Nanobody design against the Enterobacteriaceae albicidin resistance protein

Target sequence: MLIQVGELAKRAGLTVRTLHHYEQTGLLTPSARSEAGYRLYNLSAVQRLHMIKALAQAGLTLATIKDYLDRQTLSLPELLTQQIDMLNAQLRGCWQAARPTIGAARGAGERQ

Starting nanobody, numbered sequentially along the chain: QVQLQESGGGLVQAGGSLRLSCAASGRTDSIYQMGWFRKAPGKEREFVAAIFWNDGNTYYADSVKGRFAFSRDNAKNTVYLQMNSLKPEDTAVYYCVALVLPEGSDYFFAFEDYWGQGTQVTVSS

Backbone model:
């Protein structure tokens, strides 16, 4: 038995437009269509959406998520490690951009 | 918490028609969709058709598409399966099923399913 796109979006905290985008990109494809043409999803599709949401919350891009779910060329620990390394590089860049400003302010403040 | 009563089964010649009915009672406000499944001797139970409770939208197994029509009585908790152009391979016990989708904000979908007792359809060649 299948779930309609509207109910799936509601339960997932997504919009129907987001689920249409996922179909257009091949990230999540409907399992069937109703007689009226409405998108329908089976349990496997719901489980895939659950994984998409969990990985997106971990900061992975939708393209990376699709590649992982379709190919599974990386293990989940490896994928999360790559995401952590990317976030650390972003944070290191943020600290470097702030250092000249922080150092100047701290130097002035430390005379007190 | 949902009770289902099927009717309308019987014996019909190939090319004939039957109309199955399923009356739902109990906590019918919680029903998400109704469906028909069938079990033929020596085969596994197979999906036939479903109807969404709120909007009357339908979907069908490929083997019955174009021959079967599933509908709901708007004023009653009763659904109908019109079976036309019946074939000997449609011979089976037909079961009405109600699916309840529990309310909640999580997206885990734990359907609760309720089954009727079944009604025999026999199509003679």
């Amino acid at each position: 038995m299948l779930i309609q796109v509207g109910e799936l979006a509601k339960r997932a905290g997504l919009t129907v437009r987001t689920l249409h985008h996922y179909e257009q990109t091949g990230l999540l494809t409907p399992s069937a269509r109703s007689e009226a043409g409405y998108r329908l999803y089976n349990l496997s599709a719901v489980q895939r959406l659950h994984m998409i949401k969990a990985l997106a919350q971990a900061g992975l891009t939708l393209a990376t998520i699709k590649d992982y779910l379709d190919r599974q060329t990386l293990s989940l620990p490896e994928l999360l490690t790559q995401q952590i390394d990317m976030l650390n590089a972003q944070l290191r860049g943020c600290w470097q951009a702030a250092r000249p400003t922080i150092g100047a302010a701290r130097g002035a403040g430390e005379r007190q | 918490q949902v009770q289902l009563q099927e009717s309308g089964g019987g014996l019909v010649q190939a090319g004939g028609s039957l109309r199955l009915s399923c009356a739902a009672s109990g906590r019918t406000d919680s029903i998400y969709q109704m469906g028909w499944f069938r079990k033929a001797p020596g085969k596994e139970r197979e999906f036939v058709a479903a109807i969404f409770w709120n909007d009357g939208n339908t979907y069908y197994a490929d083997s019955v598409k174009g021959r079967f029509a599933f509908s709901r009585d708007n004023a009653k908790n009763t659904v109908y399966l019109q079976m036309n152009s019946l074939k000997p391979e449609d011979t089976a016990v037909y079961y009405c099923v109600a699916l309840v989708l529990p309310e909640g904000s999580d997206y885990f979908f734990a359907f609760e399913d309720y089954w009727g007792q079944g009604t025999q359809v026999t199509v003679s060649s």

All structures were computed rather than measured, as was every verdict on whether a mutation strengthened, weakened or preserved binding.

The first round made P102->E + D106->S in the binder's CDR3. The backbone of P102 had hydrogen-bonded to target R11, which D106 only grazed. Predicted binding improved, and the variant became the incumbent. E102 only brushed R11, but the S106 backbone hydrogen-bonded to target H50, and binder F108 gained target R11, A12 and L49. Binder N57 lost its bond to target S34. The loop may have settled better against the target's helices, though neither mutation can be credited alone.

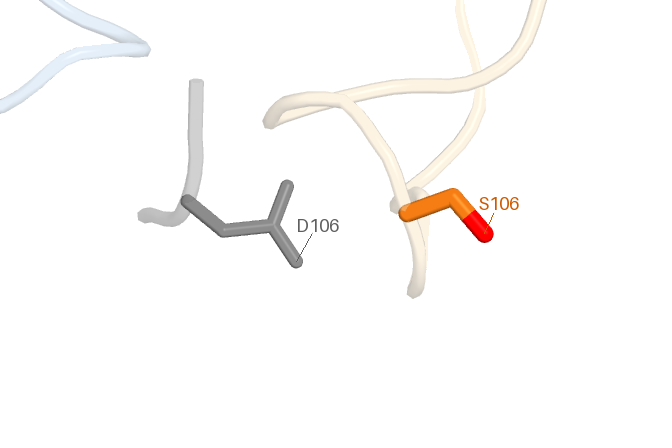
D106->S, with no target residue near enough to draw; close-ups show old side chains in gray, new ones in orange and target residues in blue. Throughout, dashed lines are the polar contacts of just the one model drawn; some don't hold up in repeat predictions, and the text doesn't count them.

Round 2 made F52->D in CDR2, where the ring had packed against target L2, Q4 and L40. The variant was predicted to be far inferior to the incumbent. No reliable complex emerged, probably because a small, charged side chain could not cover the leucines.

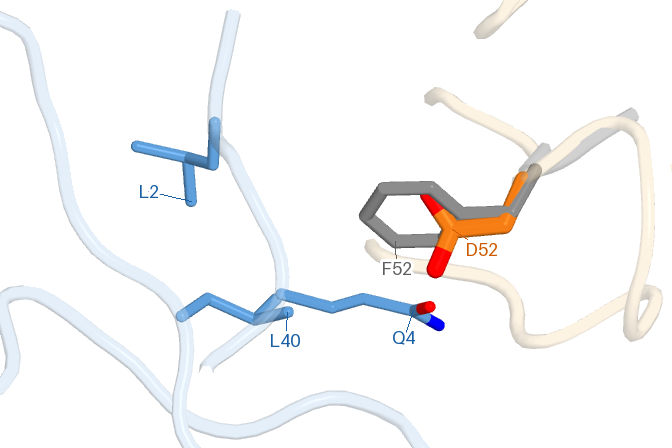
F52->D with target L2, Q4 and L40.

Round 3 combined F52->L + S106->H, altering the same ring and the residue whose backbone bonded to target H50. Predicted binding deteriorated sharply, and the model could not place the binder with confidence. Together with round 2, this suggested that position 52 needs a broad aromatic face, although H106 may have shared the blame.

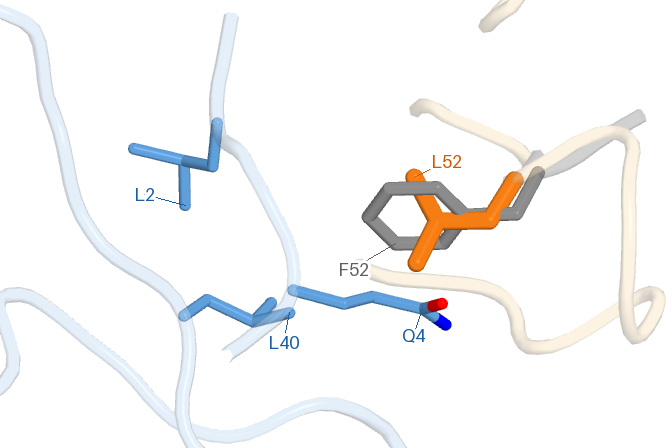
F52->L with target L2, Q4 and L40.

Round 4 tried Q33->F in CDR1. The glutamine had rested on target M1 and hydrogen-bonded to the backbone of target L2. Affinity was estimated to be far below the incumbent's, with no dependable binding mode. Phenylalanine cannot make that side-chain bond and may also have crowded the target's N-terminus.

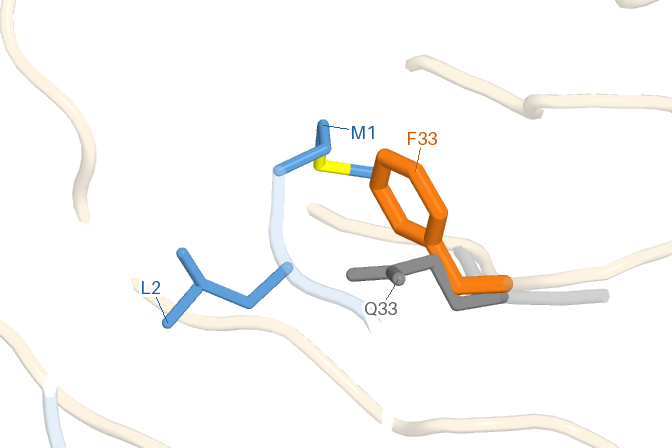
Q33->F with target M1 and L2.

Round 5 made E103->N + Y107->S in CDR3. E103 had skimmed target R11, while Y107 lay against target Q47 and H50. The modelled interface bound worse. N103 still skimmed R11, S107 made no lasting contact, and binder S106 lost its bond to H50. Hydrogen bonds gained by binder N57 evidently did not compensate. Losing the ring was the likelier cause, but it was not tested alone.

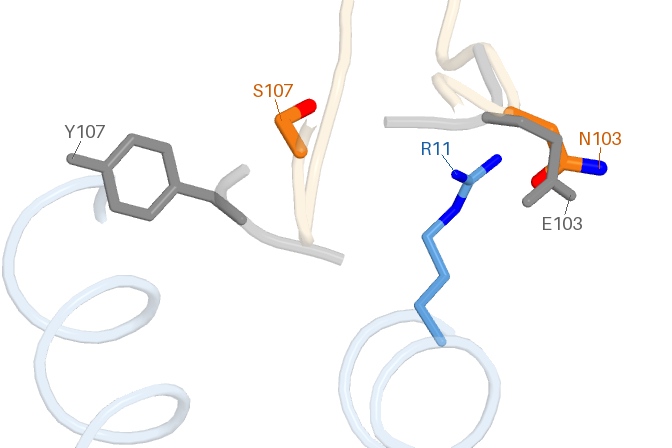
E103->N + Y107->S with target R11.

Round 6 introduced G35->Y at the end of CDR1, where the glycine had hardly reached target M1. Its computed binding was judged much worse than the incumbent's. Y35 did pack on M1, but binder Q33 and framework F37 no longer did. The glycine probably left room for the methionine, which the tyrosine then displaced from its other partners.

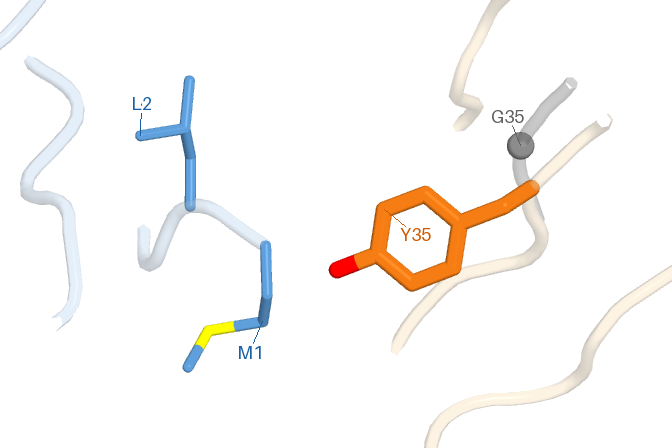
G35->Y with target M1 and L2.

Round 7 paired G35->K + F111->V, replacing that glycine and a CDR3 residue in slight contact with target L43. The pair presumably left the binder far weaker than the incumbent, and no credible complex was predicted. A lysine crowding M1 would fit the previous round, though the effect of V111 could not be separated.

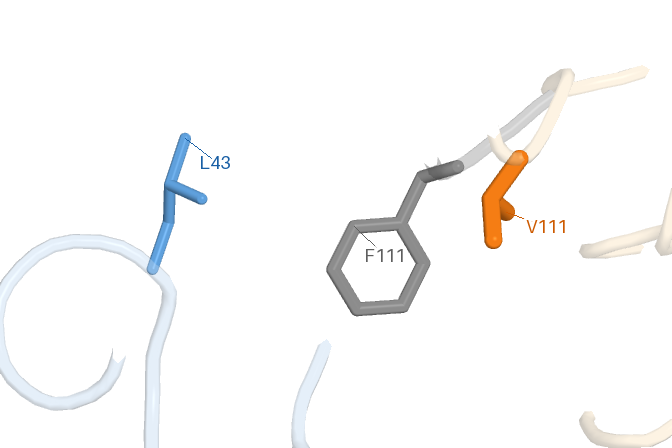
F111->V with target L43.

Round 8 made F108->Q in CDR3. The ring had sat among target R11, A12, V46, L49, H50 and K53. Predicted binding fell steeply. Q108 kept only a glancing contact with H50, and binder T58 and Y60 let go of target E35, despite some new contacts from binder Y107 and F111. A flexible amide apparently could not fill this largely nonpolar site between helices.

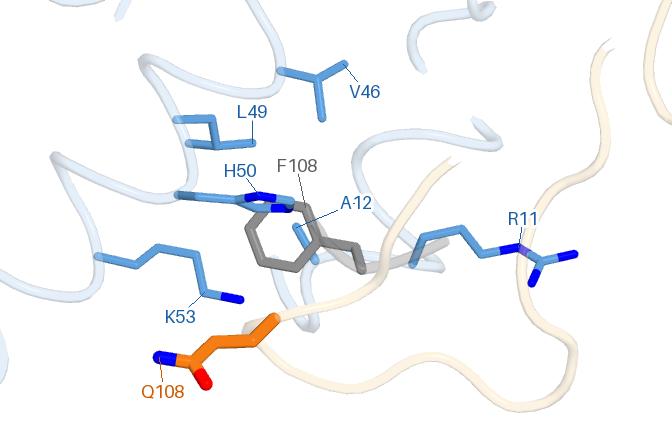
F108->Q with target R11, A12, V46, L49, H50 and K53.

Round 9 combined D55->G + F109->E. In CDR2, D55 had hydrogen-bonded to target Q4, and in CDR3, F109 had packed against target I3, R11 and V46. Estimated affinity was much lower than the incumbent's, and the binder's placement became uncertain. Either removing the hydrogen bond or putting a charge against isoleucine and valine could have been responsible.

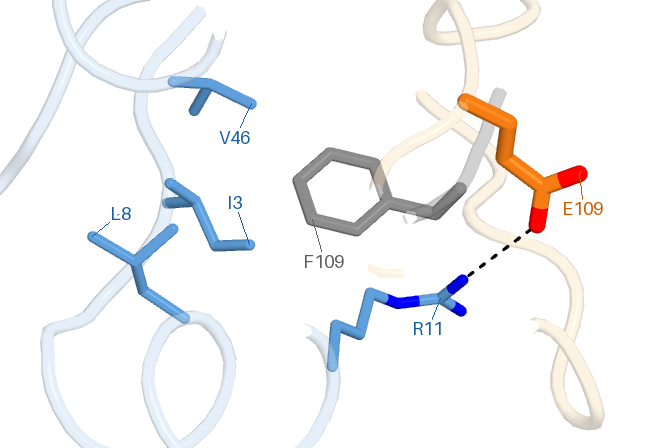
F109->E with target I3, L8, R11 and V46.

Round 10 tried L101->H in CDR3, where the leucine had leaned on target E7 and R11. The interface was predicted to bind less well. H101 hydrogen-bonded to R11, but the packing on E7 went, as did binder F108's contact with target L49. Leucine probably suited the aliphatic stems of these charged residues better than a polar ring did.

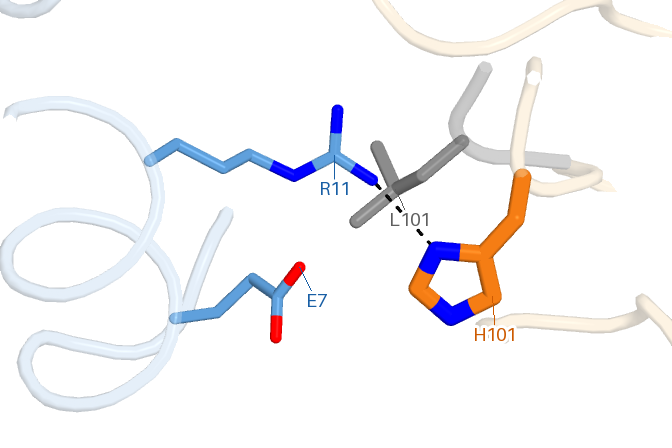
L101->H with target E7 and R11.

Round 11 made Y32->N + N57->M. In CDR1, Y32 had covered target I3 and E7 and bonded to the backbone of target Q4, while N57 in CDR2 touched target Y38. Modelled binding was judged far worse, and no convincing complex formed. Asparagine likely lacked the tyrosine's reach and surface, but M57 may have hurt too.

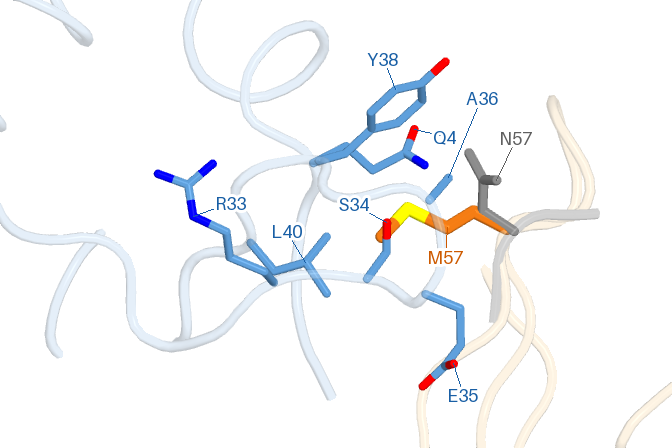
N57->M with target Q4, R33, S34, E35, A36, Y38 and L40.

Round 12 made N57->V alone, again at the residue beside target Y38. The variant was expected to be much inferior to the incumbent. V57 still packed on Y38, binder F111 gained target L43, and binder S106 lost its bond to target H50. These small shifts did not explain so large a drop, though valine may have been ill suited to the polar groups nearby.

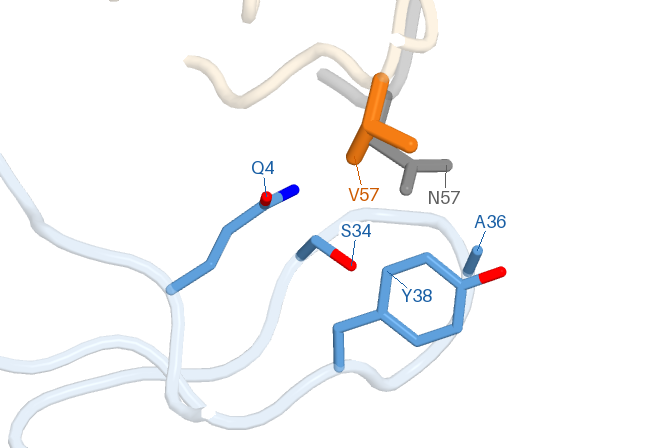
N57->V with target Q4, S34, A36 and Y38.

Round 13 tested L101->E, returning to the leucine on target E7 and R11. Binding declined in the prediction. E101 formed a salt bridge with R11 but sat near the like charge of E7, and binder Y107 and F108 lost target H50 and L49, respectively. As with histidine, a polar bond to R11 seemed a poor trade for nonpolar packing.

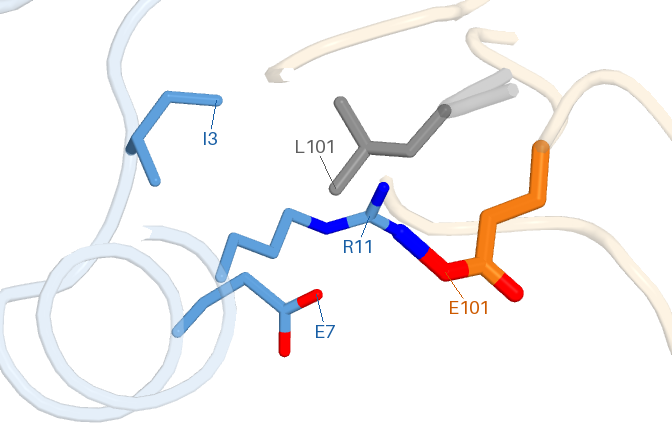
L101->E with target I3, E7 and R11.

Round 14 combined D55->Y + L99->D. D55 had bonded to target Q4, and L99 in CDR3 had packed on target M1. Estimated affinity was far below the incumbent's, with no trustworthy binding mode. Losing the aspartate's bond and placing a charge beside the methionine side chain were both plausible causes.

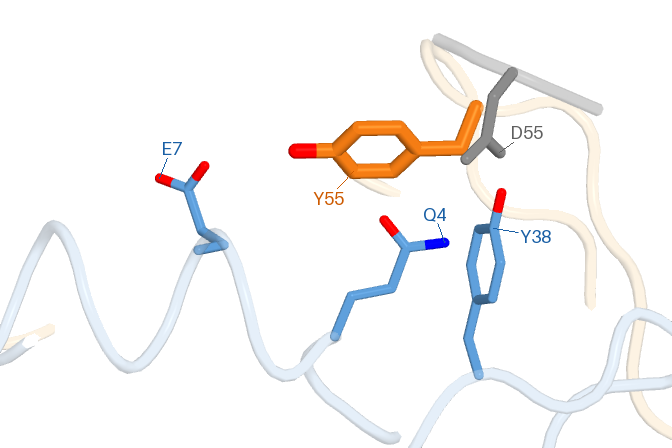
D55->Y with target Q4, E7 and Y38.

Round 15 made N57->D, once more changing the asparagine against target Y38. The interface was predicted to bind better, and this variant became the incumbent. D57 lay against target A36 and hydrogen-bonded to its backbone and to target S34, while binder Y32 gained a bond to target Q4. The starting asparagine had made similar bonds, but a carboxylate, being a stronger acceptor, may have held them more steadily. Valine and methionine offered no such group.

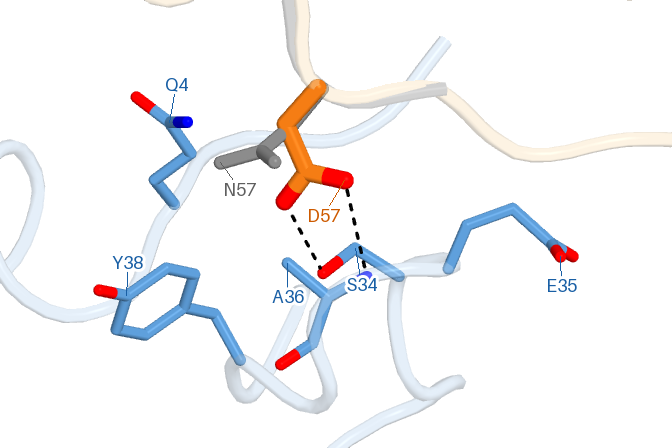
N57->D with target Q4, S34, E35, A36 and Y38.

Round 16 paired E102->R + F108->W. E102 had grazed target R11, and F108 occupied the site around target A12, V46 and L49. Computed binding was judged about equivalent, so the incumbent stayed. R102 remained peripheral, while W108 kept most of the ring's contacts, gaining target L8 and losing K53. Unless the mutations offset each other, the site seemed to accept either aromatic.

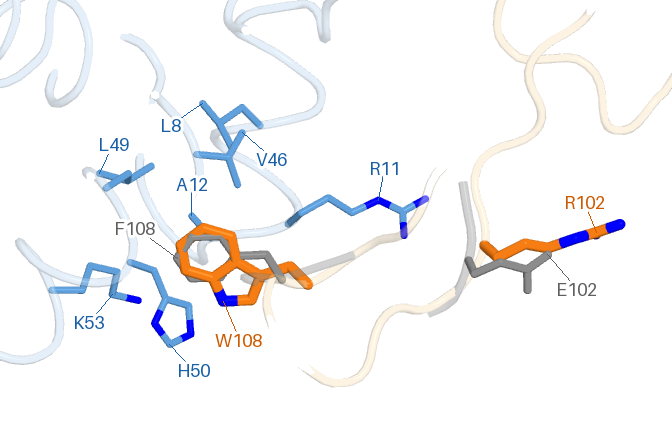
E102->R + F108->W with target L8, R11, A12, V46, L49, H50 and K53.

Round 17 made L99->N, at the leucine on target M1. The variant was predicted to be superior to the incumbent and replaced it. N99 still packed on M1, binder F111 joined it there, and binder Y32 gained packing on target Q4, though binder F109 lost target L8. A compact, neutral residue may have let its neighbours close around the methionine, but the contacts did not establish this.

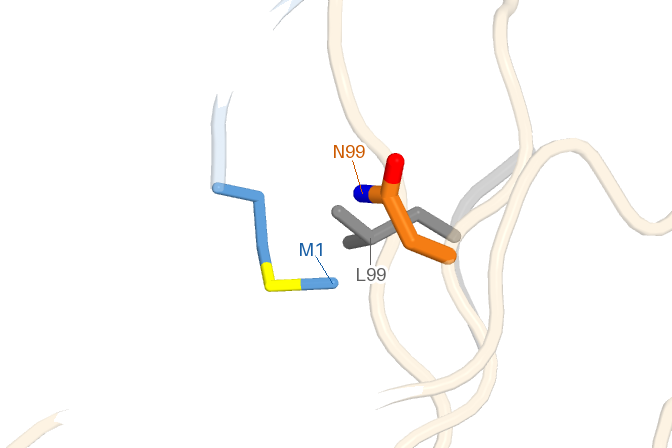
L99->N with target M1.

That variant was the best overall, carrying N57->D + L99->N + P102->E + D106->S. It was predicted to bind far better than the starting nanobody, with a confidently modelled interface.

Final sequence: QVQLQESGGGLVQAGGSLRLSCAASGRTDSIYQMGWFRKAPGKEREFVAAIFWNDGDTYYADSVKGRFAFSRDNAKNTVYLQMNSLKPEDTAVYYCVANVLEEGSSYFFAFEDYWGQGTQVTVSS

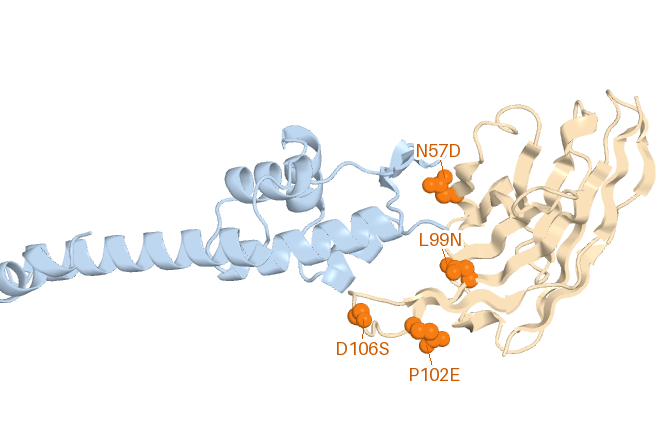
The whole final complex, with the target in pale blue, the binder in pale orange and side chains that differ from the start as orange spheres.

The predictions favored a binder that enclosed target M1 with Q33, F37, F47, V97, N99 and F111, with glycine at 35 leaving room. Just along the target's chain, they favored retaining binder Q33 and Y59 to bond the backbone of L2, Y32 and D55 to bond Q4, and F52 to cover L40, although Y32 and D55 were only changed in pairs and Y59 never was. The target's S34 to A36 stretch was best met by a short hydrogen-bond acceptor, aspartate, at binder position 57.

On the target's helices, the predictions favored a large aromatic at binder 108 and leucine at 101, with less direct support for the rings at 107 and 109. Position 102 appeared tolerant of either charge. The changes they disfavored were bulk at 33 or 35, a nonpolar residue at 57, small or polar replacements for the interface aromatics, and giving up packing at 101 for a polar bond to target R11.